Scientist: How does the starting design, a 71-residue minibinder, sit on this HPt domain-containing protein from Micrococcaceae?

Target: MSISGSSTEGEGTHQIPALCPAAAAAGTEAGVAFEEIPLVDLLVLQDLETQLAQPAVAKKFALDYIEIWEQRYLNLTNAISGQDLTTALDAAISLKIGSAMVGGLRLARLAEDIESVIRSGSWDKGQLMLACVSDLGHETVARLRQSYLPAG

Starting design: SREFRRLYREFLRVIDENWDLLRNDPEFYRIMVEVHALVNDERGAEDTRGPVAELRELVAELRAVAARLAQ

Here is the predicted structure of the unmutated complex.
Amino acid sequence: MSISGSSTEGEGTHQIPALCPAAAAAGTEAGVAFEEIPLVDLLVLQDLETQLAQPAVAKKFALDYIEIWEQRYLNLTNAISGQDLTTALDAAISLKIGSAMVGGLRLARLAEDIESVIRSGSWDKGQLMLACVSDLGHETVARLRQSYLPAG
Amino acid sequence: SREFRRLYREFLRVIDENWDLLRNDPEFYRIMVEVHALVNDERGAEDTRGPVAELRELVAELRAVAARLAQ
């Protein structure tokens, strides 16, 4: 794979991805578990369509998740930066549950890991994980747009 | 709508505490969609008394579902 002069990463480097330090740090064995978790499991939303009298409501649910994702990320970031335990836990739980409901299983697992890190008082580790949350969040939103929703 | 936000946080905590039970129950998904619709309505409405009452009822319903599944 070649990218014409646009990427500097991957060439001559052998480092752990800085974007997901907790997942990368566990990557010898738990990374198999984390990376085996699908980014998006579309069966979650397909099951929701089956259970609803109006399957189009599931499409709107996914669209609204995408719309609200940036606010959820901002809430989490602000709470971790301010070391506000109650607010940070609520934000992490909101991200975890919201992601799980649209089939964003990997982001839900990352949010669960962040929740655990915050409960242990490891604010510095929580701060480091936010880049991974951002990257997985953007990937999750992109996958939902491409694989579940019509392209705009 | 401070009370609506309090109830919504309560809703999320009930889910978190009972996720392994709720994730496989169709009634949970119906409740979740109804709560989601209320969140959208509350964002657009000045009068939140109706949405607050509905959310309170849905949270109670979710707790009842969780209690049933925990037996």

Colleague: Two binder helices lie against the target's helices. On the first, Arg9 and Arg13 form salt bridges with target Asp90, and Asp16 with target Lys96, while Leu12, Ile15 and Trp19 rest against target Ser94, Ile97 and Ala100. On the second, Phe28, Tyr29, Met32 and Val33 cover a hydrophobic patch of target Leu48, Leu52, Phe61 and Met101, while His36 and Asn40 hydrogen-bond to target Asp64. All structures and binding changes here are computed, not measured.

Scientist: Which binds more strongly, the start or a mutant with valine in place of Pro26?

Colleague: Neither; they are predicted to be equivalent. Both side chains only graze target Gln51, so the start remains the working design.

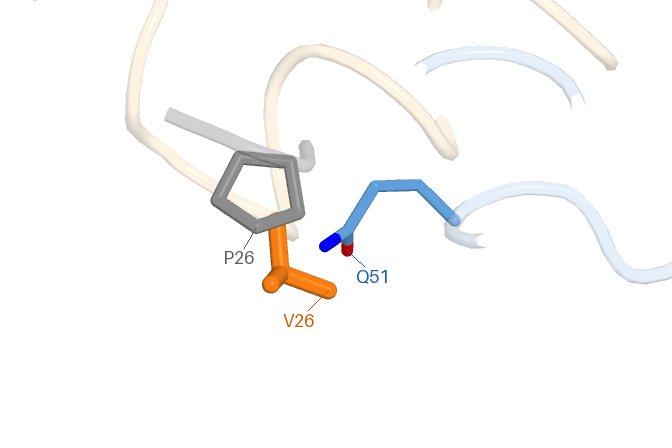
Valine (orange) in place of binder Pro26 (gray), with target Gln51 in blue. Dashes in these pictures mark polar contacts in a single prediction; some don't hold up in repeat predictions, and the text doesn't count them.

Scientist: Is binding preserved with alanine in place of Met32?

Colleague: Essentially, yes, in the prediction. Alanine keeps target Met101 but loses Phe61. Binder Tyr29 also leaves target Leu48, while binder Asp16 gains a salt bridge to target Arg119, which may compensate. Methionine stays.

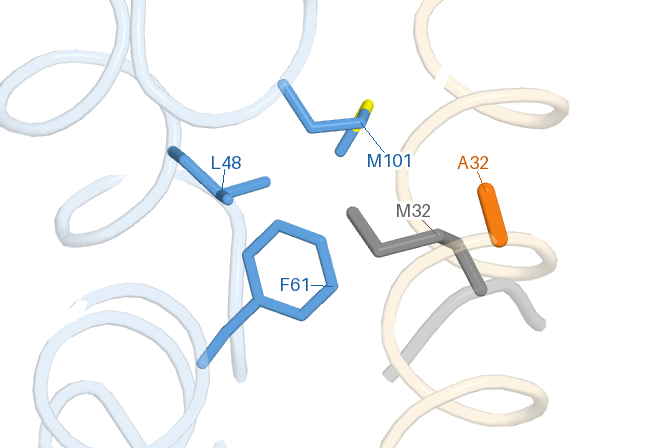
Alanine in place of binder Met32, with target Leu48, Phe61 and Met101.

Scientist: Before I order lysine in place of Arg30, does it hurt binding?

Colleague: No, it is expected to be neutral. Neither residue makes lasting contact with the target, and arginine stays.

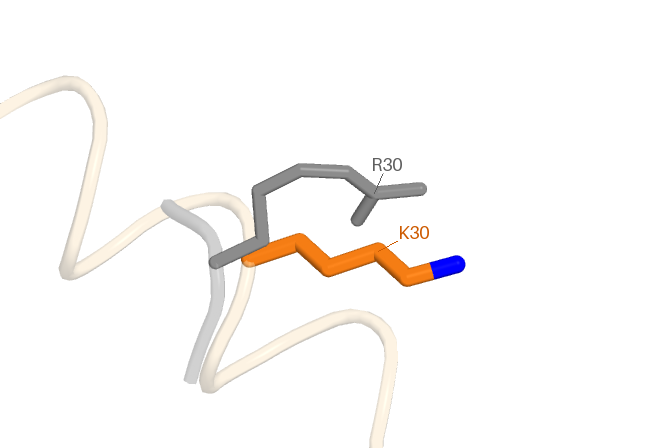
Lysine in place of binder Arg30, with no target residue near enough to draw.

Scientist: Where does histidine in place of Asn40 stand?

Colleague: Level with the working design in predicted binding. The hydrogen bond to target Asp64 gives way to a faint touch, suggesting that bond is dispensable. Histidine is not adopted.

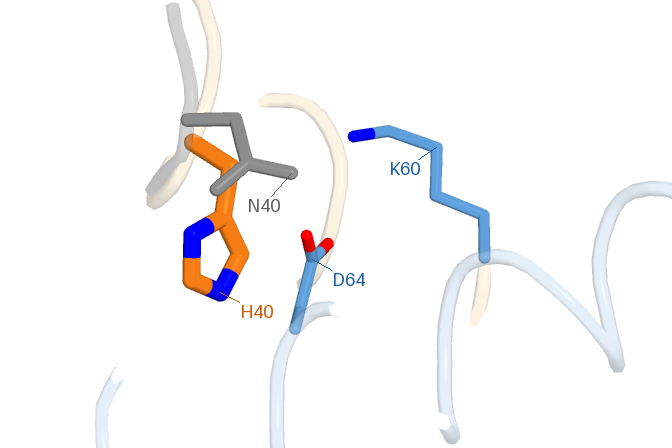
Histidine in place of binder Asn40, with target Lys60 and Asp64.

Scientist: Up, down or flat after lysine in place of Arg43?

Colleague: Predicted binding is flat, so arginine stays. Neither engages the target steadily. Elsewhere, gains and losses may cancel: binder Asp16 and Trp19 pick up target Arg119 and Lys96, but binder Leu12 and Tyr29 leave target Ser94 and Leu48, and binder Asp20 nears the like-charged target Glu112.

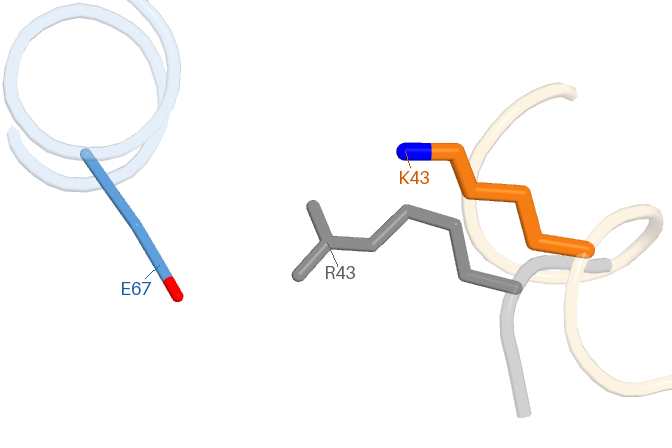
Lysine in place of binder Arg43, with target Glu67.

Scientist: How does phenylalanine in place of Ile15 rank?

Colleague: The working design is predicted to bind more strongly, and is kept. Isoleucine rests against target Ile97, whereas the mutant cannot be placed reliably. The ring may be too bulky there.

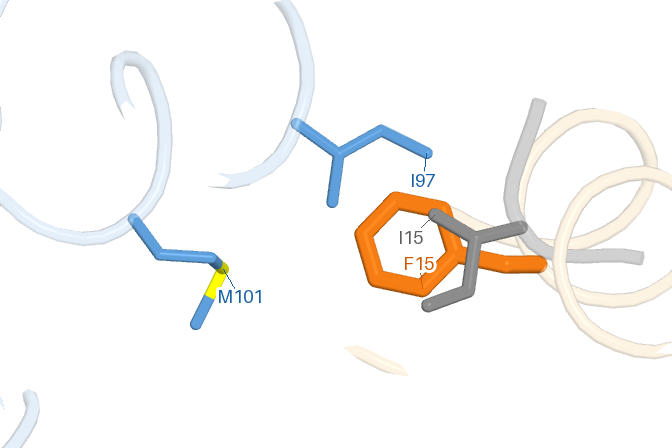
Phenylalanine in place of binder Ile15, with target Ile97 and Met101.

Scientist: Does binding hold up with glutamate in place of Arg13?

Colleague: No, predicted binding is reduced, so arginine stays. The mutant's position is uncertain, but glutamate would presumably turn the salt bridge with target Asp90 into a repulsion.

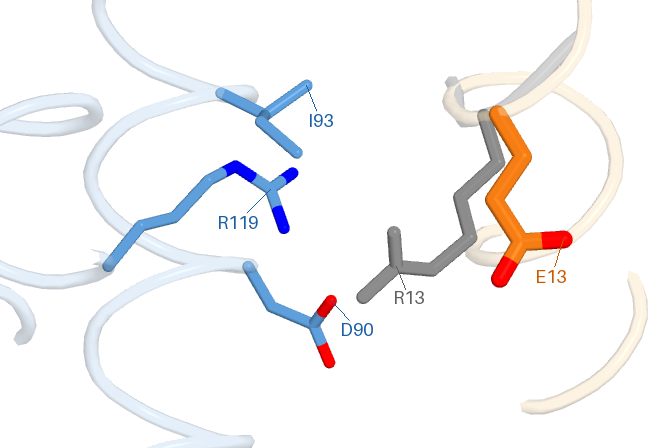
Glutamate in place of binder Arg13, laid onto the earlier pose, with target Asp90, Ile93 and Arg119.

Scientist: Would arginine in place of Pro26 hurt?

Colleague: No, the computed effect is about neutral, and proline stays. Arginine lies more fully against target Gln51, and binder Asp16 pairs with target Arg119, but binder Leu12 and Tyr29 lose target Ser94 and Leu48.

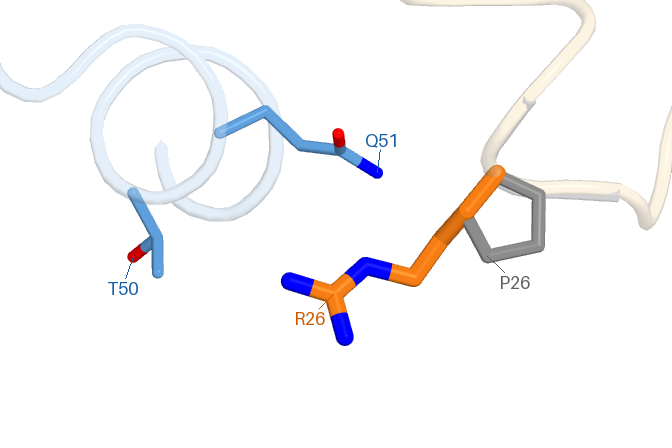
Arginine in place of binder Pro26, with target Thr50 and Gln51 and the old binder laid onto the new pose.

Scientist: Where does serine in place of Ile15 stand?

Colleague: Far ahead in predicted binding, and it becomes the working design. Serine only brushes target Ile97, where isoleucine pressed against it. Yet binder Leu12 now meets target Ile93, Trp19 meets target Lys96, and Asp16 bridges to target Arg119. A small side chain probably lets the whole helix settle better.

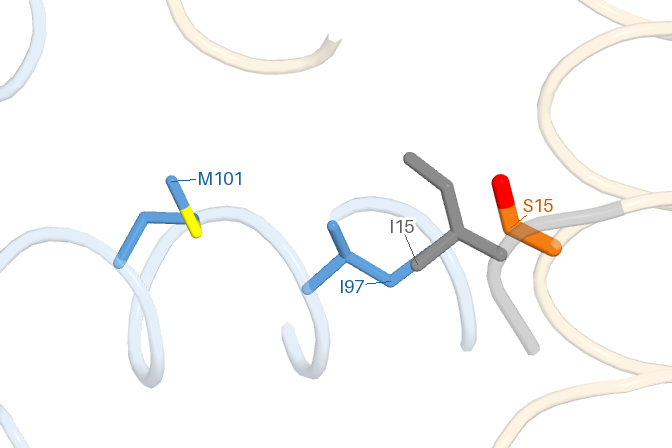
Serine in place of binder Ile15, with target Ile97 and Met101.

Scientist: Up, down or flat with serine in place of Pro26?

Colleague: Down, by prediction, so proline stays. Both just skim target Gln51, and the contacts don't explain the drop.

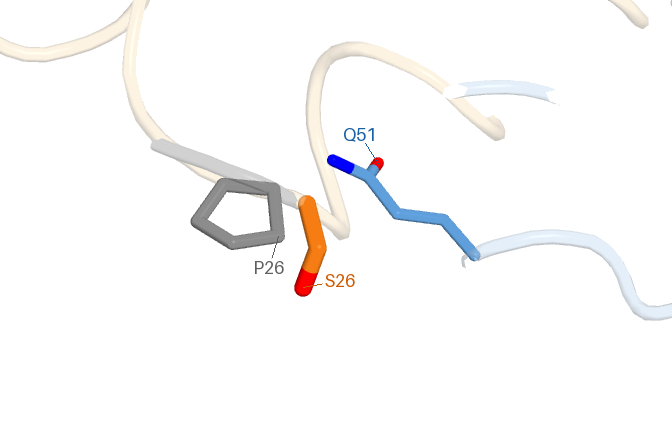
Serine in place of binder Pro26, with target Gln51.

Scientist: Which is stronger, the working design or phenylalanine in place of Val33?

Colleague: The working design, by a wide predicted margin. Valine nestles among target Leu48, Leu52 and Phe61; phenylalanine trades both leucines for target Val57. Binder His36 also loses its packing with target Asp64, and Asn40 its hydrogen bond. The ring may wedge the helix away, and valine stays.

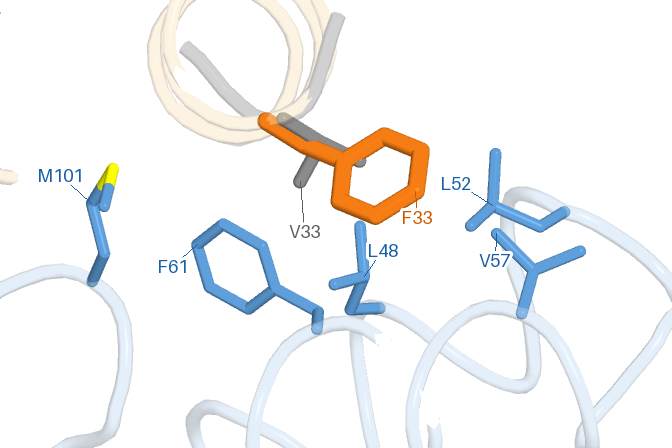
Phenylalanine in place of binder Val33, with target Leu48, Leu52, Val57 and Phe61.

Scientist: Is binding preserved with leucine in place of Arg13?

Colleague: No, it is predicted to fall sharply, and arginine stays. Although arginine only lightly touches target Thr86 and Asp90 in the working design, the mutant has no dependable placement. Together with the glutamate result, this suggests positive charge matters here.

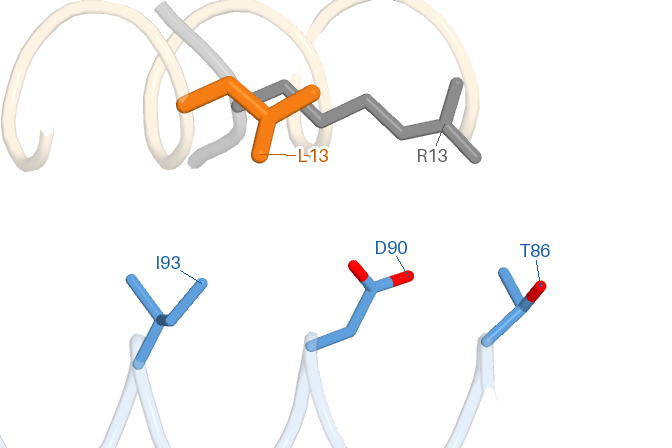
Leucine in place of binder Arg13, with target Thr86, Asp90 and Ile93.

Scientist: Before I order leucine in place of Arg43, does it hurt?

Colleague: Yes, modelled binding suffers, so arginine stays. Leucine reaches target Ile68, where arginine had no steady partner, but binder Trp19 leaves target Lys96 and binder Arg23 loses a salt bridge to target Glu112. Since lysine is tolerated, this position may prefer a charged side chain.

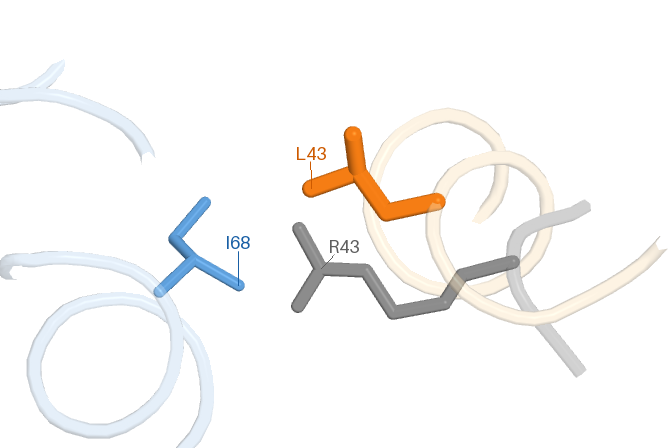
Leucine in place of binder Arg43, with target Ile68 and the old binder laid onto the new pose.

Scientist: Where does tryptophan in place of Tyr29 stand?

Colleague: Far behind in the prediction, and it is dropped. Tyrosine lies against target Leu48 and Met101; tryptophan adds Leu52 and Phe61, but the binder shifts. Its Met32 gains target Phe61, its Trp19 trades target Lys96 for Met101, and the salt bridges to target Arg119 and Glu112 break. Accommodating the larger ring seems to unsettle the first helix.

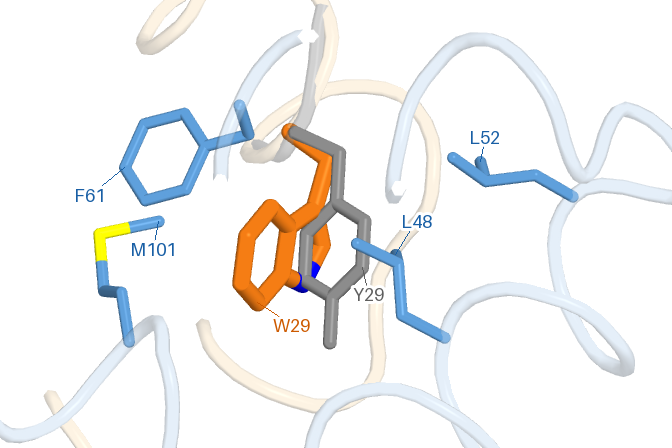
Tryptophan in place of binder Tyr29, with target Leu48, Leu52, Phe61 and Met101 and the old binder laid onto the new pose.

Scientist: Up, down or flat with lysine in place of Tyr29?

Colleague: Up, by a large predicted margin, and it joins Ser15 in the working design. Lysine keeps target Leu48 and Met101 and adds packing and a hydrogen bond with target Gln51. Binder Met32 gains target Phe61, though binder Trp19 and Arg23 lose target Lys96 and Glu112. A slim hydrocarbon stem with a polar tip plausibly suits this rim of the hydrophobic patch.

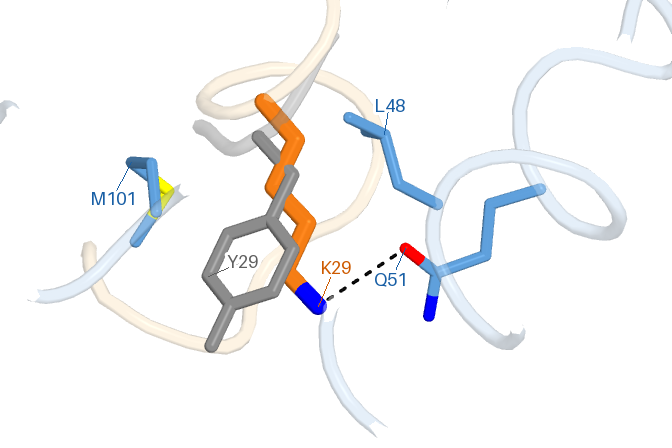
Lysine in place of binder Tyr29, with target Leu48, Gln51 and Met101.

Scientist: How does asparagine in place of Ser15 rank?

Colleague: The working design is predicted to bind far more strongly, so serine stays. Asparagine restores close contact with target Ile97, while binder Met32 loses target Phe61. Asparagine is polar too, so serine's advantage probably lies in its size.

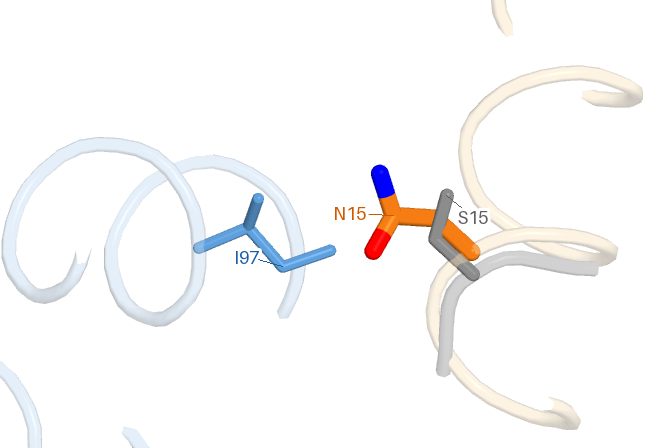
Asparagine in place of binder Ser15, with target Ile97.

Scientist: Is binding preserved with methionine in place of Asn40?

Colleague: Preserved and improved, according to the prediction, and methionine is kept. Asparagine here rests against target Asp64 alone, while methionine also reaches target Glu67. Its flexible chain may cover the carbon portions of both acids, a reach that histidine does not show.

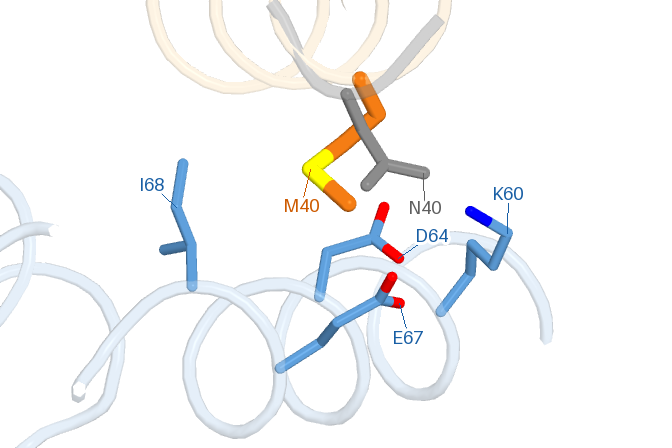
Methionine in place of binder Asn40, with target Lys60, Asp64, Glu67 and Ile68.

Scientist: Which design is best overall?

Colleague: The one carrying Ser15, Lys29 and Met40. It is predicted to bind far better than the start, with a confidently modelled interface.

Final design: SREFRRLYREFLRVSDENWDLLRNDPEFKRIMVEVHALVMDERGAEDTRGPVAELRELVAELRAVAARLAQ

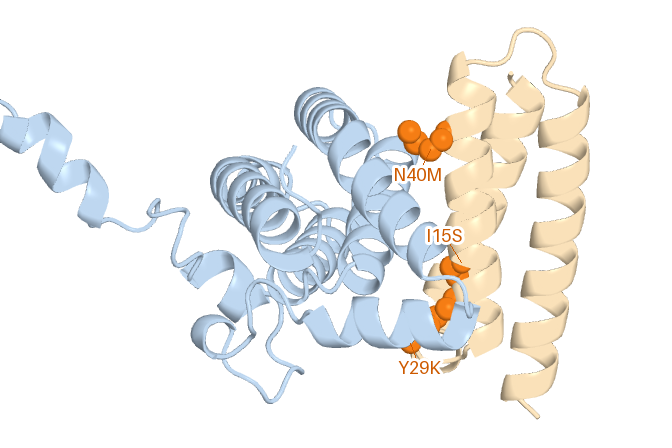
The final complex, with the target pale blue, the binder pale orange and side chains that differ from the start as orange spheres.

Scientist: So what does this target want from a binder?

Colleague: On the binder's first helix, the predictions favor complementary charges: Arg9 and Arg13 facing target Asp90, and Asp16 facing target Lys96 and Arg119. Binder Leu12 and Trp19 supply packing and Tyr8 hydrogen-bonds to target Ser94, though of all these only Arg13 is tested by replacement. Position 15 does best small.

On the second helix, they favor a slender, polar-tipped Lys29 by target Gln51, a compact hydrophobic Val33 in the patch, and a long, flexible Met40 joining His36 at target Asp64. Binder positions 30 and 32 tolerate the replacements tried.

They disfavor larger side chains at binder positions 15 and 33, tryptophan at 29, serine at 26, and losing the positive charge at 13 or 43. Closer contact at one position can come with weaker predicted binding, so each replacement is best judged by how the whole interface responds.